Designing a minibinder against limonene-1,2-epoxide hydrolase

A phenylalanine flanked by two prolines marks one end of the binding site on this target, bacterial limonene-1,2-epoxide hydrolase. Further aromatic side chains lie nearby, bordered by polar and charged ones.

Target sequence: MSRTPIEIAETFFAHWTADRMEDGLAMLADDVLYDNVPFPDIVGRDGVRQFHVDFGFGKNFRAEFRVVNIAVSGNVVLSERVDVFFHSSGGTITLPVMGTLTIENGMITVWRDYFDPTDFERQLSLIKR

Starting binder, 63 residues: RRLYEVDFDDDNIDFYVLIAILMLEYYIKKYAQGETPEGFTREELEEELEELKEEYEEAKRRR

Here is the predicted structure of the unmutated complex.
């Protein structure tokens, strides 16, 4: 039996939270749409990988994608989260996120997150101090 | 003049440059709606974005 959309989504977030980037990436379709809504879209698993490498995953950042509420509508999983990013200097960024994951044939085809980019940038400026 | 000052000798350069580029793109998109940093013109933000991208690509080649 296939995993449910919610089981897939929870596994996906758990991989990132455990700093297992490649396991998370493996759950994405090859042509996934990665949509950080305030920012330009990225298409393709390789582009998502590069984005997160540039972000610093595997080096000086790790994250916890902390699910607060989760629901499903058909094949789309809706999640309310608090994403916390830990920088190696000891600084953190805490970012409330509302996201969607579209699940097709057991794979994530759309990864879309809504958040406040100026709140994110404000917290980043405190780390650079 | 620039909205973001990036130290290209910083060990975390990839992260800081990524964030600066993303925020510049966001502000340029929102310029007509008045949601941009006070005192910056759209042309200044666009110029900074292009210069930062070029500087970052040069920095990556040095690694």
């Amino acid at each position: 039996m296939s995993r449910t959309p919610i089981e897939i989504a929870e596994t996906f977030f758990a991989h990132w939270t455990a700093d297992r980037m490649e396991d998370g990436l493996a759950m994405l379709a090859d042509d996934v749409l990665y949509d950080n809504v305030p920012f330009p879209d990225i298409v393709g698993r390789d582009g998502v990988r590069q984005f997160h490498v540039d972000f610093g995953f595997g080096k000086n950042f790790r994250a916890e994608f902390r699910v607060v509420n989760i629901a499903v509508s058909g094949n789309v999983v809706l999640s309310e989260r608090v994403d916390v990013f830990f920088h190696s200097s000891g600084g953190t960024i805490t970012l409330p996120v509302m996201g969607t994951l579209t699940i097709e044939n057991g794979m994530i085809t759309v990864w879309r997150d809504y958040f406040d980019p100026t709140d994110f940038e404000r917290q980043l400026s405190l780390i650079k101090r | 003049r620039r909205l973001y000052e990036v130290d290209f000798d910083d060990d975390n350069i990839d992260f800081y440059v990524l964030i600066a580029i993303l925020m510049l793109e966001y502000y340029i998109k929102k310029y007509a709606q008045g949601e941009t940093p006070e005192g910056f013109t759209r042309e200044e933000l666009e110029e900074e974005l292009e210069e930062l991208k070029e500087e970052y690509e040069e920095a990556k080649r040095r690694r």

All structures and binding effects here are computed, and only experiments could confirm them.

The binder lays its first helix across the site. Its F15, L18, I19 and L22 meet a hydrophobic patch formed by target F39, F51, F55, F61, F120 and L124, while its M23 and Y26 both touch target F39 and P117. Each mutant is built on the running best and compared with it, beginning with the starting design.

How would Y16F/E25R change the binder's engagement with the target? It weakens predicted engagement. In the first helix, Y16 lies against target L124 and K128, and E25 against target P40. The mutant loses a hydroxyl at one position and reverses the charge at the other. It has no reliable placement on the target, and either change could be responsible.

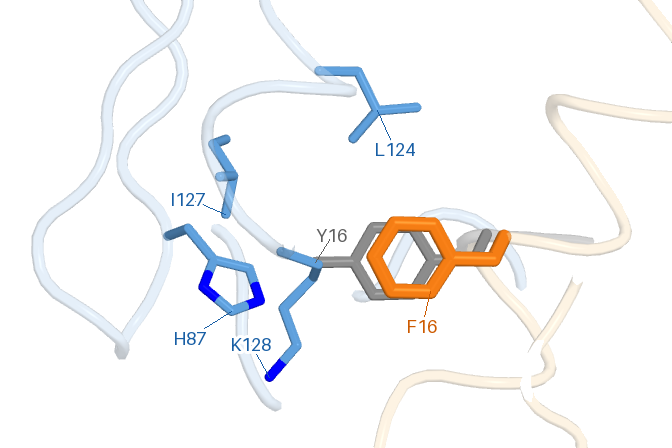
Y16F near target H87, L124, I127 and K128, with the old side chain gray, the new one orange and target residues blue. The close-ups each come from a single predicted structure, whose polar contacts are dashed; the text counts only contacts that most of the models share.

What's the likely effect of I19F? A predicted gain in binding. The isoleucine touches target F120 and L124, and the phenylalanine keeps both while also reaching target E121. The larger ring probably covers this face of the target helix more fully. I19F joins the running best.

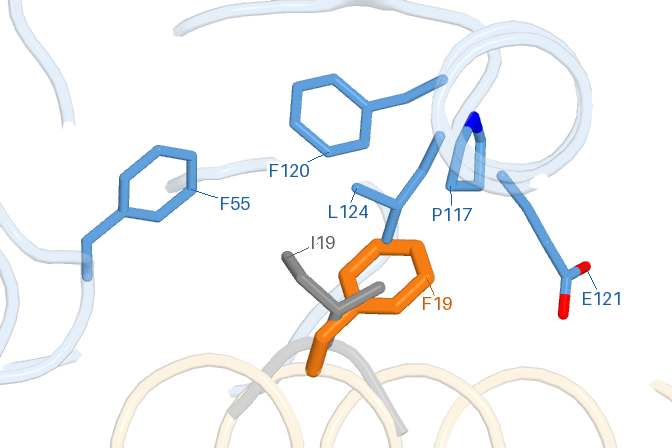
I19F among target F55, P117, F120, E121 and L124.

If the running best acquires E25M, which direction would binding move? Sharply downward, by prediction. Binder E25 only grazes target P40, yet with methionine there the binder finds no dependable position. So light a contact does not explain so large a loss, though the negative charge may matter.

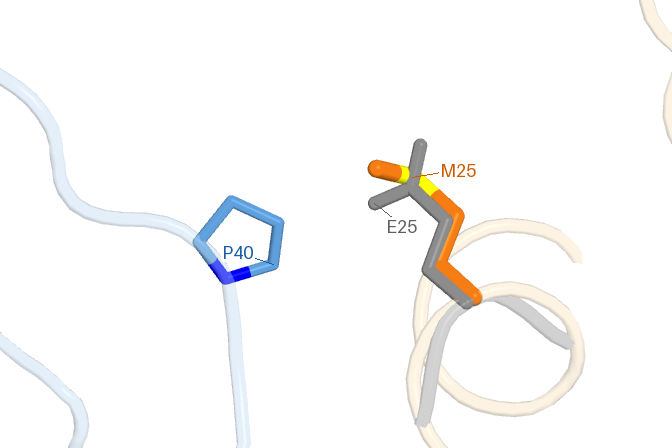
E25M beside target P40, with the mutant laid onto the earlier design's pose.

Does Y27W enhance binding? No, it greatly reduces predicted binding. Y27, in the first helix, rests against target T118 and hydrogen bonds to target E121. Tryptophan is bulkier and lacks the hydroxyl, and the mutant's placement becomes uncertain. The tyrosine seems to offer both the reach and the hydrogen bond donor that this spot needs.

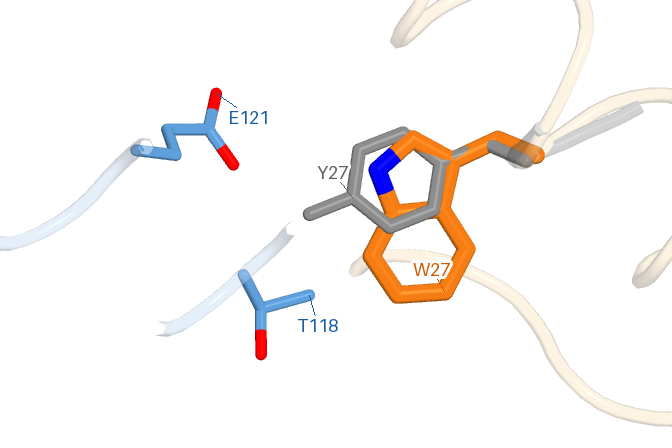
Y27W near target T118 and E121, with the mutant laid onto the earlier design's pose.

How would N12D/D14A alter engagement? It strengthens it in the prediction. In the loop before the first helix, N12 hydrogen bonds to target N60; D12 keeps that bond and adds one to target H87. Position 14 brushes target D54 before and after, but alanine removes a negative charge from beside that acid. Either change could help, enough to outweigh binder L18 losing contact with target F55. Both are carried forward.

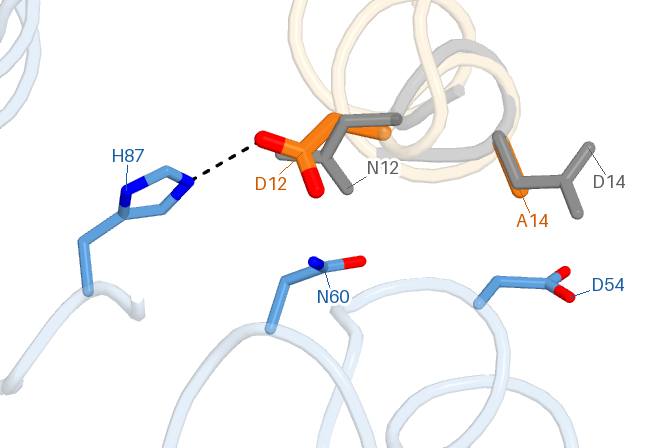
N12D/D14A with target D54, N60 and H87.

What's the likely effect of K29Y/A32P? A loss in predicted binding. Binder K29 hydrogen bonds to the backbone of target V37 and P38, whereas Y29 makes no lasting contact. Position 32 stays off the target, but proline could disturb the end of the first helix. Binder F15 also loses target F120. The missing lysine bonds are a plausible cause, though the two changes cannot be separated.

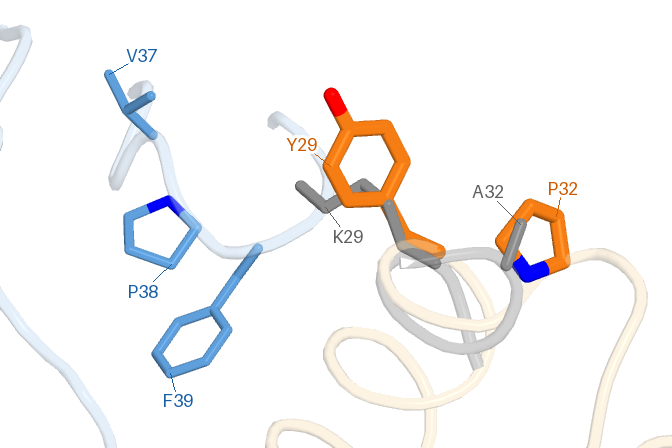
K29Y/A32P near target V37, P38 and F39.

With D7I/Y26F, which way would binding move? Downward, the prediction suggests. Binder loop residue 7 goes from no stable contact to grazing target R129. F26 keeps the tyrosine's contacts with target P38, F39 and P117 and adds T118. Elsewhere, binder R63 comes close to target K59, pairing two positive charges. That repulsion, or the lost acid or hydroxyl, may cost more than the added contacts return.

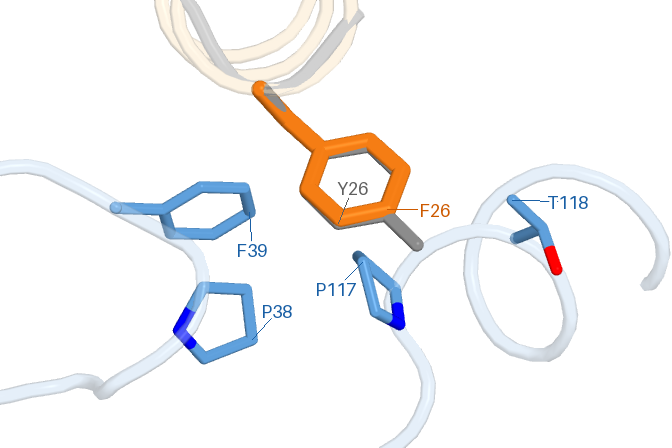
Y26F among target P38, F39, P117 and T118.

Does Y26E/K29L improve binding? No, predicted binding falls steeply, and no convincing complex emerges. Glutamate puts a charge where the binder's ring met target P38, F39 and P117, and leucine's side chain cannot hydrogen bond to the backbone of target V37 and P38. Together they probably release this end of the helix.

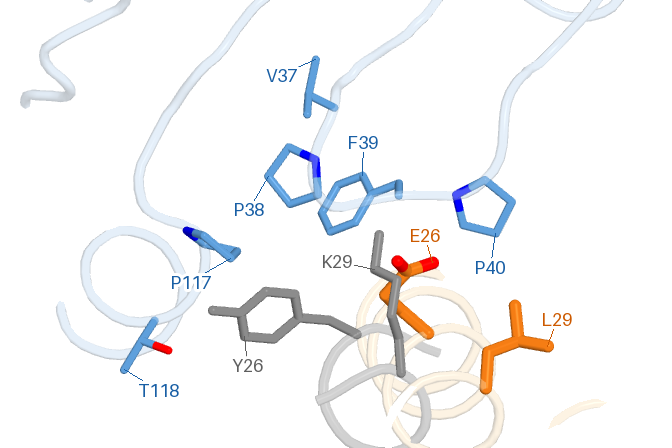
Y26E/K29L with target V37, P38, F39, P40, P117 and T118.

How would D12T/L22F affect engagement? It is predicted to weaken it severely, leaving the binder without a trustworthy placement. Threonine replaces the aspartate that bonds to target N60 and H87. Phenylalanine replaces the mid-helix leucine that sits against target F39 and F51. Lost hydrogen bonds, crowding or both could account for the result.

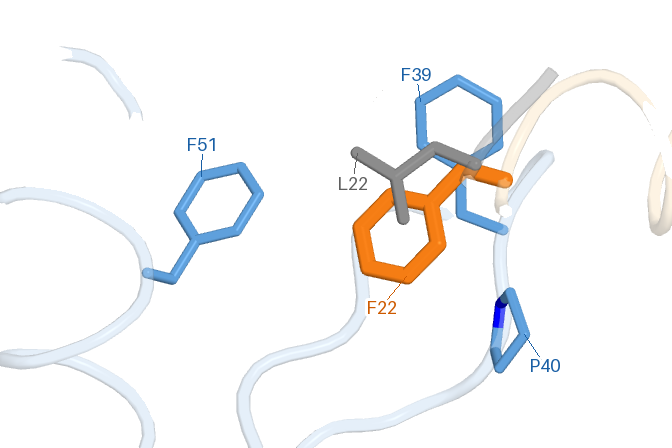
L22F near target F39, P40 and F51.

What should we expect from Y16D? A gain in computed binding. The binder's tyrosine leans on target L124, while the aspartate forms a salt bridge with target K128. Binder L18 regains target F55, although binder F15 loses target F120. An acid appears to suit the target's basic tail better than a ring does. Y16D enters the running best.

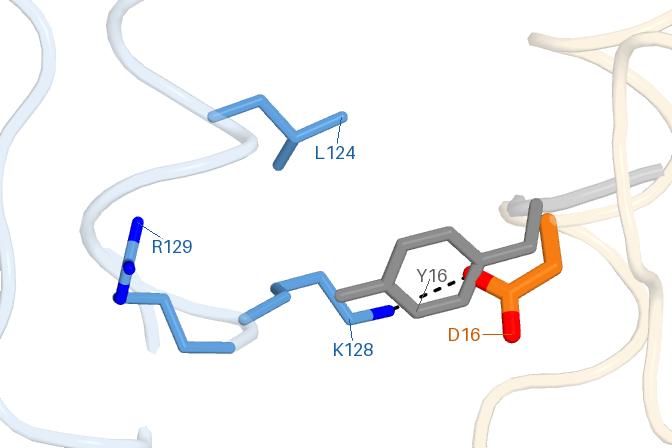
Y16D with target L124, K128 and R129.

If the running best takes on L22G/E25D, where would binding go? Far downward, as modelled. Glycine removes the side chain that meets target F39 and F51, and it also tends to loosen a helix. Aspartate keeps the charge of binder E25 but has less reach toward target P40. The mutant has no well-defined position on the target, so neither change can be singled out.

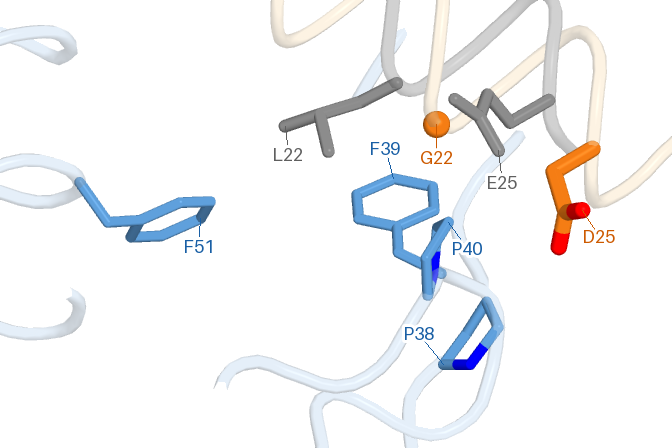
L22G/E25D near target P38, F39, P40 and F51.

Does E25H enhance binding? No, it cuts predicted binding heavily. Histidine lies against target P40 just as the binder's glutamate does, so the contacts leave the loss unexplained. Together with E25M, this suggests that glutamate contributes something beyond touching the proline.

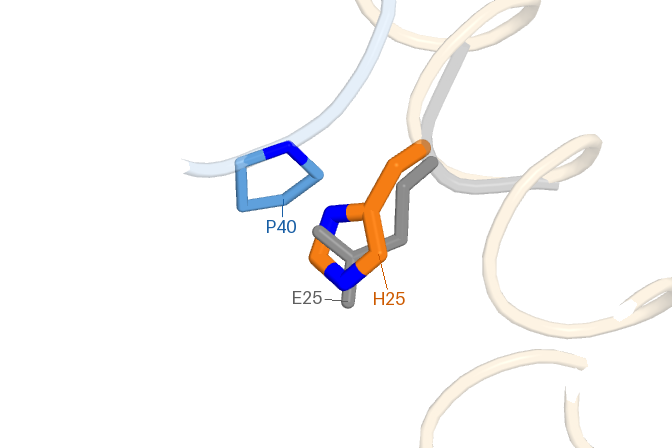
E25H beside target P40.

How would F19H/L22Y change engagement? It weakens modelled engagement. Binder H19 still meets target F120, E121 and L124, and binder Y22 still meets target F39 and F51. Binder D12 and D16 both lose salt bridges to target K128, with D16 turning to target R129. Both new side chains bring polar groups into a largely hydrophobic contact, which may make them costlier to bury.

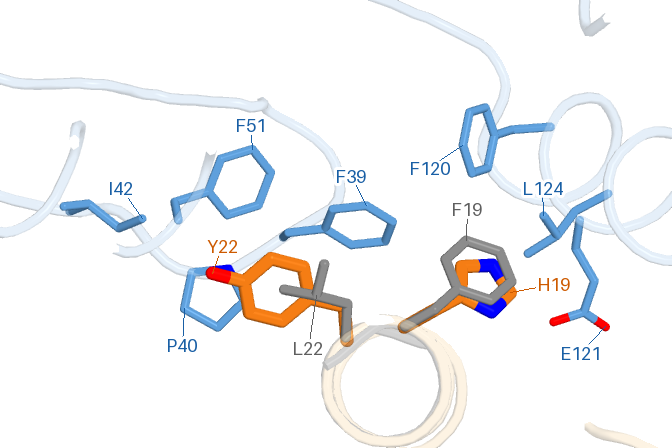
F19H/L22Y among target F39, P40, I42, F51, F120, E121 and L124.

What's the likely effect of L22H/Y56L? A large predicted loss. Histidine keeps the leucine's contacts with target F39 and F51 but is more polar. In the binder's second helix, Y56 skims target D54, and L56 no longer does. Binder L18 also loses target F55. A poorer hydrophobic fit is plausible, but the change at 56 may contribute.

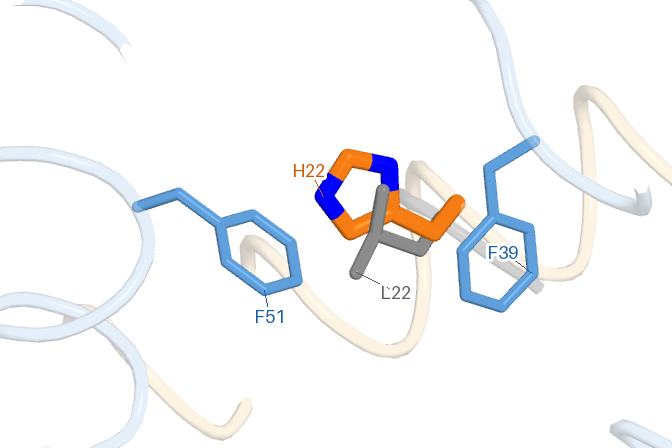
L22H with target F39 and F51.

Given I13L/K60V, which direction would binding take? Upward, according to the prediction. Position 13, at the start of the first helix, has no sustained target contact either way. In the second helix, V60 just reaches target D54, which the lysine did not. The larger differences are indirect: binder D11 gains a salt bridge with target K59 and a hydrogen bond to target N60, and binder D12 pairs with target R129, while the bridges from D12 and D16 to target K128 disappear. The acidic loop may be settling into a better position. Both changes are kept.

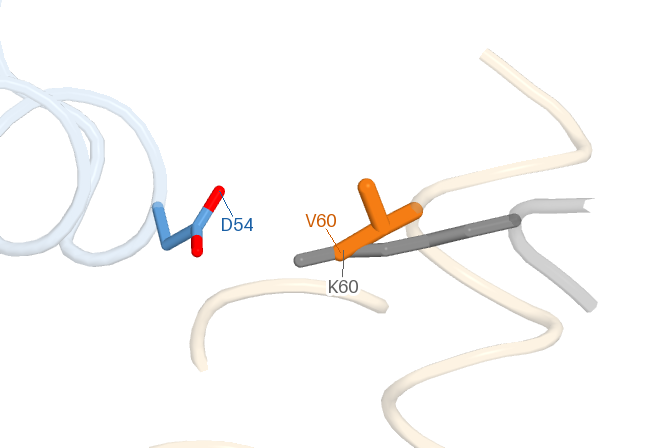
K60V near target D54, with the old binder laid onto the new pose.

Does F15V/Y27N strengthen binding? No, the computed binding is much weaker. Binder V15 keeps the backbone hydrogen bond to target D54 and the contacts with target F55 and F61, but no longer reaches target L124. Binder N27 loses both target T118 and the bond to target E121. Binder D11 also lets go of target K59 and N60, and binder Y56 of target D54. Shortening two aromatic side chains probably loosens the interface at both ends.

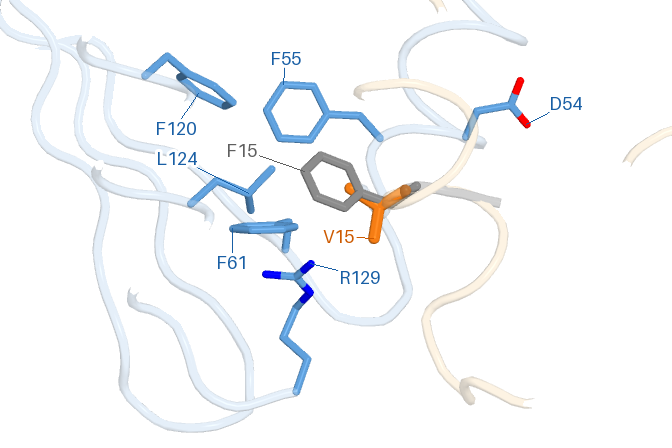
F15V among target D54, F55, F61, F120, L124 and R129.

How would A14L/E35I change engagement? It strengthens predicted engagement. Binder L14 touches target D54 more lightly than the alanine did, and binder loop residue 35 makes no persistent target contact with either side chain. The contacts do not explain the gain. Both changes are carried forward.

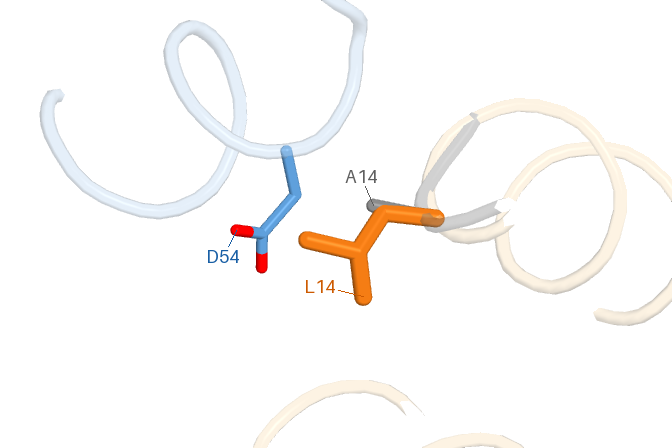
A14L beside target D54.

That mutant is the overall best. Relative to the start it carries N12D/I13L/D14L/Y16D/I19F/E35I/K60V, and it is predicted to bind far better, with a confidently modelled interface.

Final binder: RRLYEVDFDDDDLLFDVLFAILMLEYYIKKYAQGITPEGFTREELEEELEELKEEYEEAVRRR

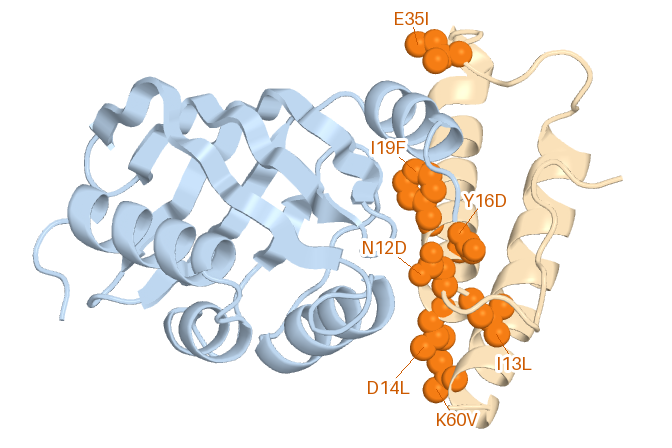
The final complex, with the target pale blue, the binder pale orange and side chains that differ from the start as orange spheres.

The predictions favor a hydrophobic stripe along the binder's first helix: phenylalanine at 15 against target F55, F61 and L124, leucine at 18 against target F51 and F55, phenylalanine at 19 against target F120 and L124, and leucine at 22 with methionine at 23 around target F39. Every mutant replacing binder L22 fares worse, though each carries a second change.

At one end of that stripe, they favor aspartates at binder positions 11, 12 and 16, which between them engage target K59, N60, H87 and R129. An uncharged residue at binder 14 appears to suit the neighboring target D54. At the other end, they favor keeping binder E25 by target P40, Y26 against target P38, F39 and P117, Y27 bonded to target E121, and K29 bonded to the backbone of target V37 and P38.

The predictions argue against replacing binder E25, even though its contact looks minor, and against tryptophan at 27. Less directly, they discourage polar side chains at 19 and 22, a small one at 15, and giving up the lysine at 29.